User: The target is a histidine phosphatase family protein from Bacillota. What site does this 65-residue minibinder occupy?

Target: MKLFVVRHGETEANLAKRYLGHSDSPLTEAGTTQVRHVATRLKTEGITGIYSSDLARSIASASFLSRNIGIPVIKDSRLRELDFGVFDFMTYVEALNAYPQEVRSWYDDWEHSFPPQGESLSALQQRVHSFLSMLVRKNHKVVALYTHGGVCDLLLSEASGRSFVASQSRPGQCFELLLLPTCQGWQLHSY

Starting binder: FRKFREAPIGDDELFTPEQVAELLSDEEEDVVDKVIAKLPSDKTTFTKADIQAAIRLFLADALQN

The two are predicted to dock like this:
């Protein structure tokens, strides 16, 4: 199965450098342009399924492709961004001022630690892998996935073997992965 | 960043940018370059605390996506 993975377009919160987990933020004009261009590029790729995070910014981004090719968007909460908990919608400086020990603890072990009331990267990985385990069994050859920066960075990291912090995506980025079924699950490769 | 965290570094010990890069050499070259870019621009040598702060500024950019 070929995957086109799309990070939602730039939002107002991204431009302001805010942690954006489960809180909502509208796409900027530039963010809308980014995802319109992706929808145009993907129009002829033979896509038969569109999956999206159920967060409004991801659905809004996916809607341009859905409209272009006449395929409904299937929402799945396993594609959500990291739950930043109490840091949600804060800048780094605001979070550091409000929760100085918690910010330092999280950054010292960001893979297994988590923001208060949030989730770890390990927990995000488990739910994304659960989604891929479901997806690989669907009767699709080409699928579009609309998701968020943390999920994109995870998938890029896993496909390339580079570290998560070295695998940073950009708003409106579209990249290609190969999801292959195996006897006990699946494998993920760069396309 | 494990190499830096486990290094026996004194609080007043000073490092050049090249020495900082060696302390971070368990990371990818582009990650190391980005951390070095976060060091105080008004200094030419750096303490353990300077390096810790630069790492946290890099992670703030990387984890706020």
């Amino acid at each position: 199965m070929k995957l086109f993975v799309v990070r939602h377009g730039e939002t107002e919160a991204n431009l302001a450098k805010r942690y954006l987990g489960h809180s909502d933020s509208p796409l900027t004009e530039a963010g809308t342009t980014q995802v319109r261009h992706v929808a145009t590029r993907l129009k002829t790729e033979g896509i038969t399924g569109i999956y999206s995070s159920d967060l409004a910014r991801s659905i809004a981004s996916a809607s341009f492709l859905s409209r272009n090719i006449g395929i409904p968007v299937i929402k799945d909460s396993r594609l959500r961004e990291l739950d930043f908990g109490v840091f949600d919608f804060m800048t780094y400086v605001e979070a550091l001022n409000a929760y100085p020990q918690e910010v330092r603890s999280w950054y010292d072990d960001w893979e297994h630690s988590f923001p208060p009331q949030g989730e770890s990267l390990s927990a995000l990985q488990q739910r994304v892998h659960s989604f891929l385990s479901m997806l690989v069994r669907k009767n699709h050859k080409v699928v579009a996935l609309y998701t968020h920066g943390g999920v994109c960075d995870l998938l890029l990291s896993e496909a390339s073997g580079r570290s998560f912090v070295a695998s940073q995506s950009r708003p409106g980025q579209c990249f290609e992965l190969l999801l292959l079924p195996t006897c006990q699950g699946w494998q993920l490769h760069s396309y | 960043f494990r190499k830096f965290r486990e290094a026996p570094i004194g609080d007043d010990e000073l490092f050049t940018p090249e020495q900082v890069a060696e302390l971070l050499s368990d990371e990818e070259e582009d990650v190391v370059d980005k951390v070095i870019a976060k060091l105080p621009s008004d200094k030419t040598t750096f303490t353990k605390a300077d390096i810790q702060a630069a790492i946290r500024l890099f992670l703030a950019d990387a984890l706020q996506n």

Advisor: The site has an aromatic patch, including target Y19, Y92, W106, Y107 and W110, which the binder's fourth helix covers. Binder E28, D30 and V31 meet a second stretch, target R162 to A166. All structures and binding effects here come from computation, not experiment.

User: How does a round with the binder replacements L63W and Q64L fare?

Advisor: The pair is predicted to be helpful and becomes the working design. In the fourth helix, W63 keeps leucine's contacts with target W106, W110 and F164 and reaches Y19, L82, F84 and G150. L64 still touches target Y19 and adds R18. Greater nonpolar burial probably explains the gain, though neither replacement can be credited separately.

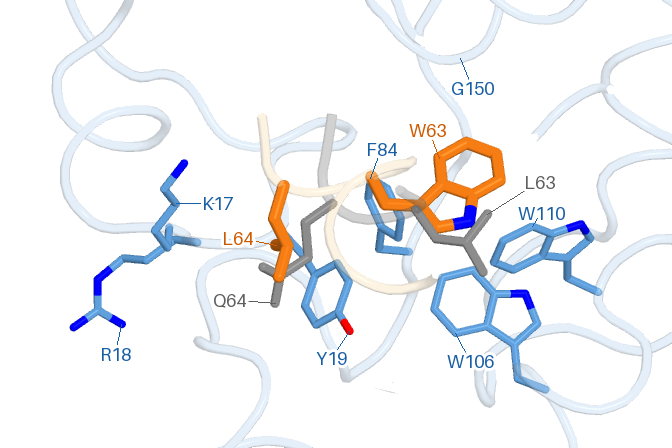
L63W and Q64L near target Y19, F84, W106 and W110, with old side chains gray, new ones orange and target residues blue. In every panel, a dashed line is a polar contact in that particular model; the text follows the consensus of the predictions, so the two can differ.

User: What about E27M?

Advisor: It is predicted to be helpful and is carried forward. This loop position only grazes target V165 as glutamate, and S163 and V165 as methionine, which explains little. Elsewhere, binder R56 and W63 regain contact with target Y107, and binder R5 gains a hydrogen bond to the target D108 backbone.

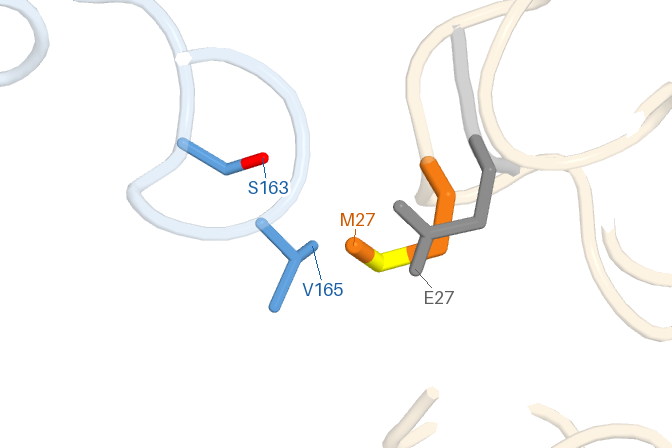
E27M beside target S163 and V165.

User: And A62V?

Advisor: The prediction is harmless, with no real gain, so A62 stays. Alanine in the fourth helix touches target Q168, and valine adds F164 and V165. Binder L59 loses V165, however, so the extra bulk may merely redistribute the packing.

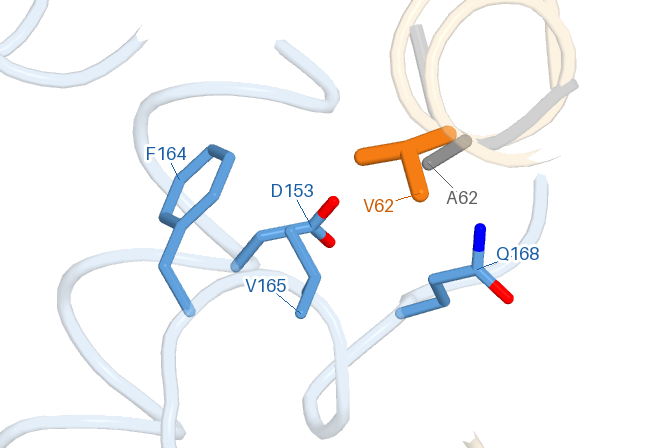
A62V among target F164, V165 and Q168.

User: What happens with E28A and L57F together?

Advisor: They are predicted to be very harmful. From its loop, binder E28 hydrogen-bonds to both the backbone and side chain of target S163 and rests against A166, while alanine makes no lasting contact. F57, like leucine, lies against target Y92. The lost hydrogen bonds are a likely cause, but this round cannot apportion the damage.

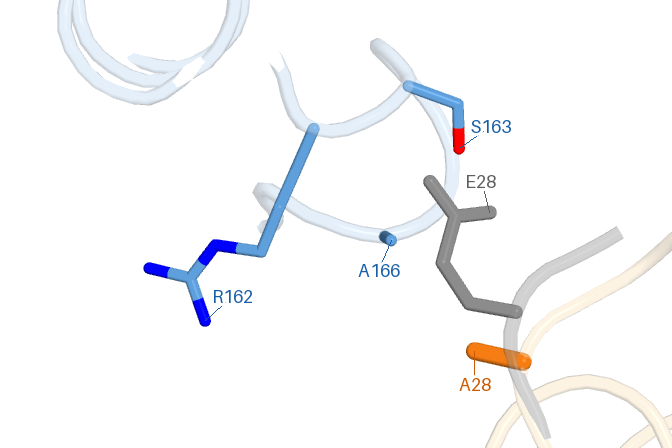
E28A near target R162, S163 and A166.

User: How about R5K with E28M?

Advisor: This combination is predicted to be very harmful. No reliable binding arrangement emerges, so the new contacts are unknown. Methionine cannot reproduce glutamate's hydrogen bonds to target S163, and lysine in the first helix might miss arginine's bond to target D108.

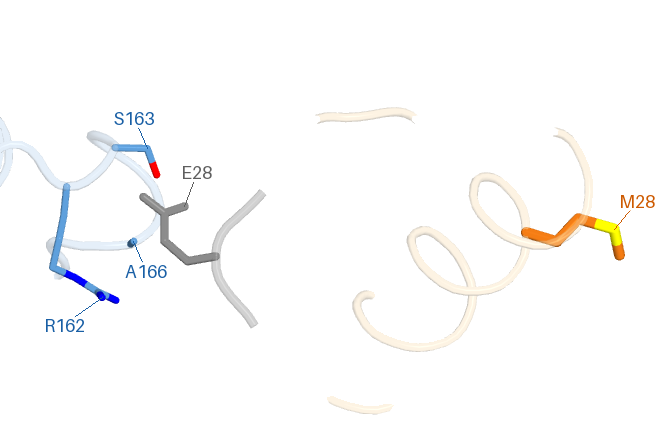
E28M, laid onto the earlier design's pose, near target R162, S163 and A166.

User: What does R5Y do?

Advisor: It is predicted to be harmless but no improvement, and R5 remains. Arginine's hydrogen bond to the target D108 backbone gives way to a tyrosine bond with the same residue, suggesting that this position does not need a positive charge.

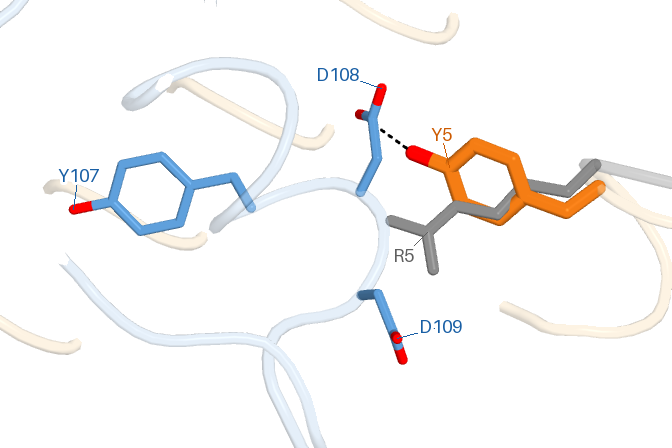
R5Y beside target Y107, D108 and D109.

User: And K34Q with L64M?

Advisor: Their predicted effect is neutral, leaving the working design unchanged. Position 34, in the third helix, only brushes target Q168 either way. L64 lies against target K17, R18 and Y19, while methionine trades R18 for T91 and Y92. Binder R5's hydrogen bond disappears too, so it seems dispensable.

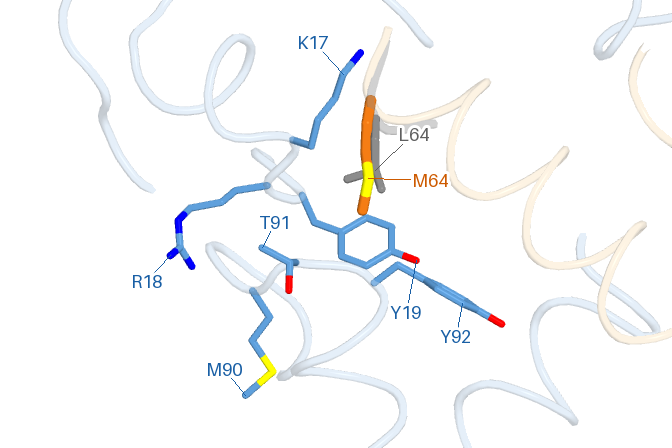
L64M among target K17, R18, Y19, T91 and Y92.

User: What comes of E28H and L59F?

Advisor: Together they are predicted to be very harmful. H28 gives up the contacts with target S163 and A166 and merely skims R162. In the fourth helix, F59 keeps leucine's partners, target Y107, W110 and V165, but binder V31 loses V165. Suspicion falls on position 28, although the bulkier ring at 59 may contribute.

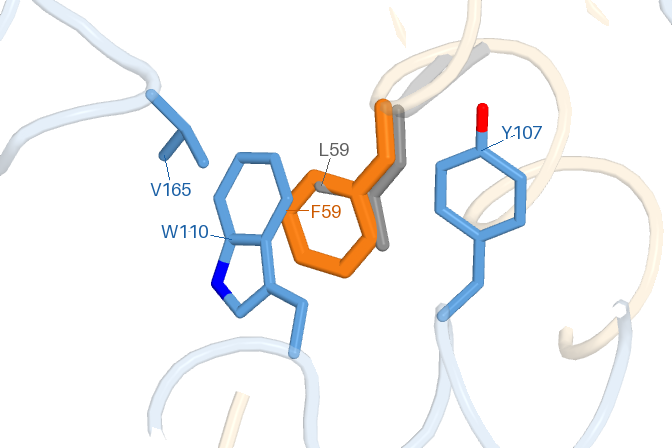
L59F beside target Y107, W110 and V165.

User: What about E28A alone?

Advisor: Alone, it is predicted to be harmful. The hydrogen bonds to target S163 and the packing on A166 vanish, supporting an anchoring role for glutamate. The drop is smaller than with L57F included, so that phenylalanine probably carries its own cost.

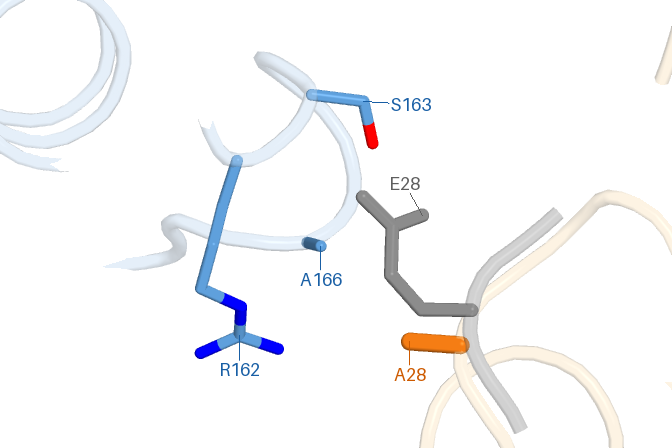
E28A near target R162, S163 and A166.

User: And E28Q?

Advisor: Harmful is again the prediction. Glutamine keeps the hydrogen bond to the target S163 side chain and the A166 contact, but loses the backbone bond. A carboxylate accepts hydrogen bonds through both oxygens, and its charge may suit nearby target R162, so matching glutamate's shape appears insufficient.

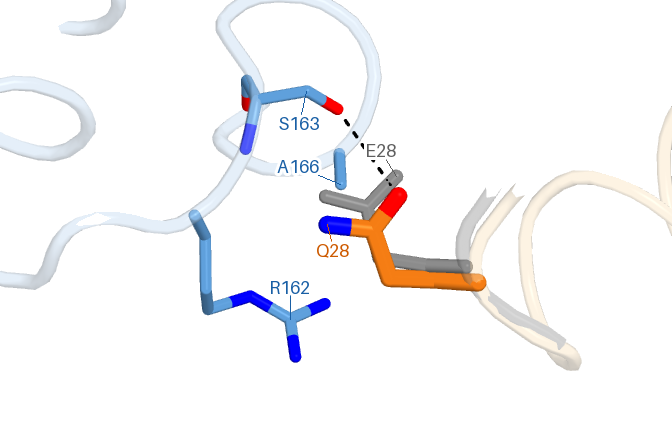
E28Q near target R162, S163 and A166.

User: How do K34R and L59Q fare?

Advisor: They are predicted to be harmless overall, and neither is adopted. R34 goes from grazing target Q168 to bonding with the A166 backbone, but approaches positively charged R162. Q59 loses target V165, keeps Y107 and W110, and bonds to the Y107 backbone. These gains and costs may cancel.

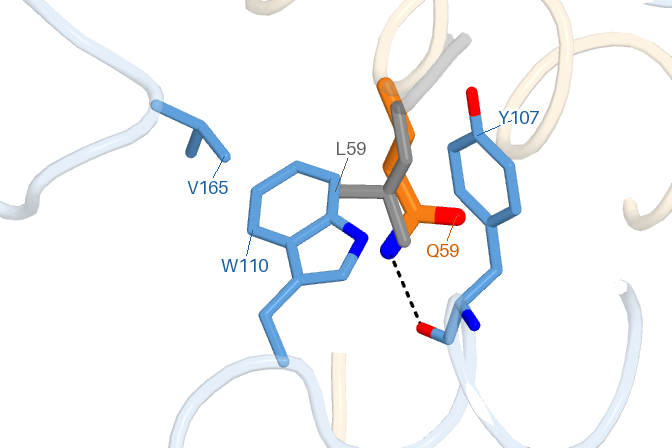
L59Q beside target Y107, W110 and V165.

User: What does L64V do?

Advisor: This replacement is predicted to be harmful. Valine still meets target K17, R18 and Y19, but binder A60 loses target Y107, and binder N65 loses a hydrogen bond to the target S169 backbone. Shorter than leucine or methionine and less suited to helices, valine may unsettle the binder's end.

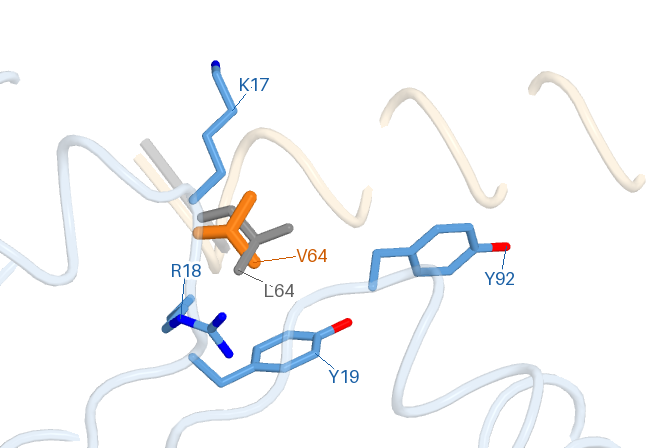
L64V among target K17, R18, Y19 and Y92.

User: And L57I?

Advisor: It is predicted to be harmless, without benefit, so L57 stays. Leucine's packing on target Y92 fades to a light touch, while binder R5 gains a salt bridge with target E111. Either that compensates or close packing here matters little.

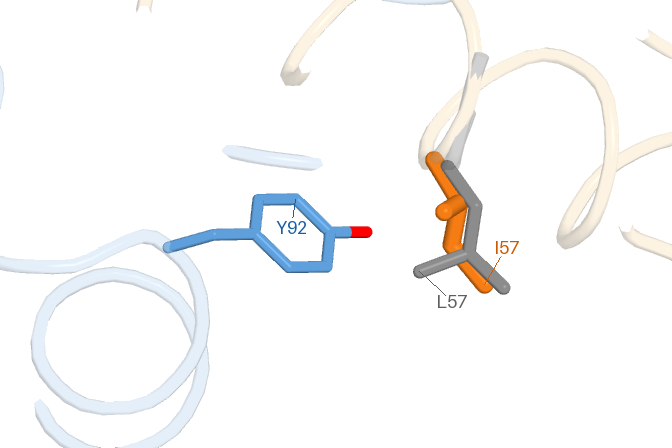
L57I beside target Y92.

User: What about A60F?

Advisor: Phenylalanine here is predicted to be harmful. It touches target Y92 and Y107, just as alanine does, so the contacts give no clear explanation. The space between the fourth helix and these tyrosines may be too tight for a ring.

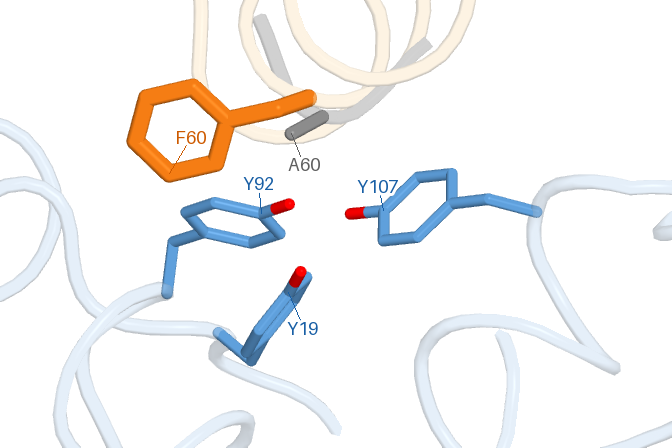
A60F near target Y19, Y92 and Y107.

User: How does R56Y fare?

Advisor: It is predicted to be helpful and joins the working design. Arginine, in the fourth helix, forms a salt bridge with target D108 but sits close to positively charged R104. Tyrosine keeps the packing on R104 and Y107, and both touches and hydrogen-bonds to D108. It plausibly relieves repulsion while retaining a polar link. Binder F1 also reaches target W110.

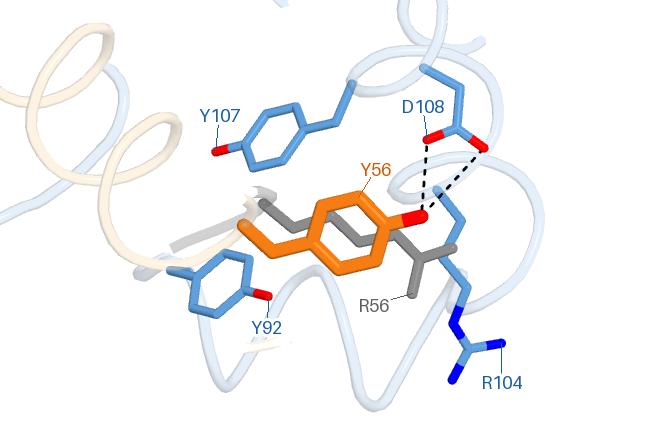
R56Y among target R104, Y107 and D108.

User: And K34T with L59E?

Advisor: The pair is predicted to be very harmful. T34 loses lysine's faint contact with target Q168. E59 still lies against target Y107 and W110, but puts a negative charge on that aromatic surface. Binder F1, E28 and V31 also lose some packing. Since glutamine is tolerated at 59 in another pairing, burying a charge is the likelier problem, though T34 may contribute.

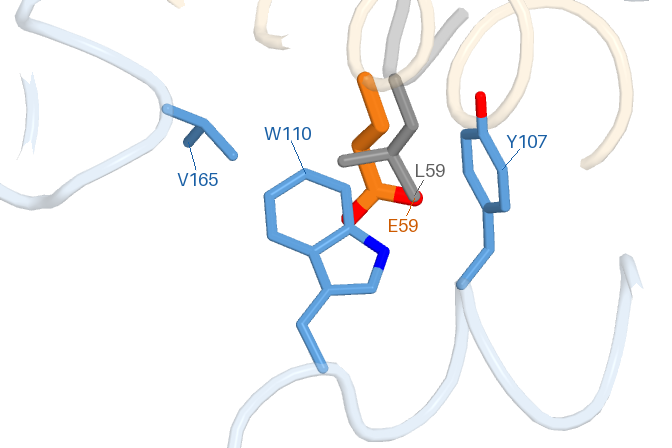
L59E beside target Y107, W110 and V165.

User: Which design is best overall?

Advisor: The one carrying E27M, R56Y, L63W and Q64L. It is predicted to bind far better than the start, with a confidently modelled interface.

Final binder: FRKFREAPIGDDELFTPEQVAELLSDMEEDVVDKVIAKLPSDKTTFTKADIQAAIYLFLADAWLN

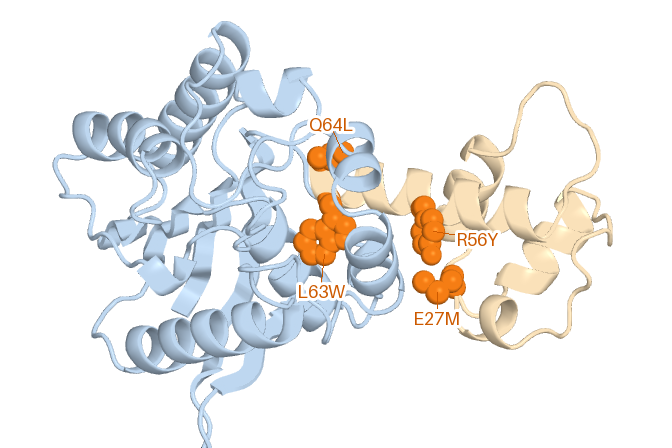
The final complex, with the target pale blue, the binder pale orange and side chains that differ from the start as orange spheres.

User: What does this target want from a binder?

Advisor: The predictions favor glutamate at binder position 28 to hold target S163, with D30 pairing with target R162 and V31 covering V165 and A166. Methionine is preferred to glutamate at 27, for unclear reasons.

Along the fourth helix, they favor tyrosine at 56 beside target R104 and D108, an aliphatic residue at 57, an uncharged one such as leucine at 59, and alanine at 60. Tryptophan at 63 occupies the aromatic patch, paired with leucine or methionine at 64.

They argue against replacing E28, even with glutamine, and against a bulky ring at 60 or valine at 64. Phenylalanine at 57 and negative charge at 59 also look unfavorable, though the evidence comes only from paired replacements.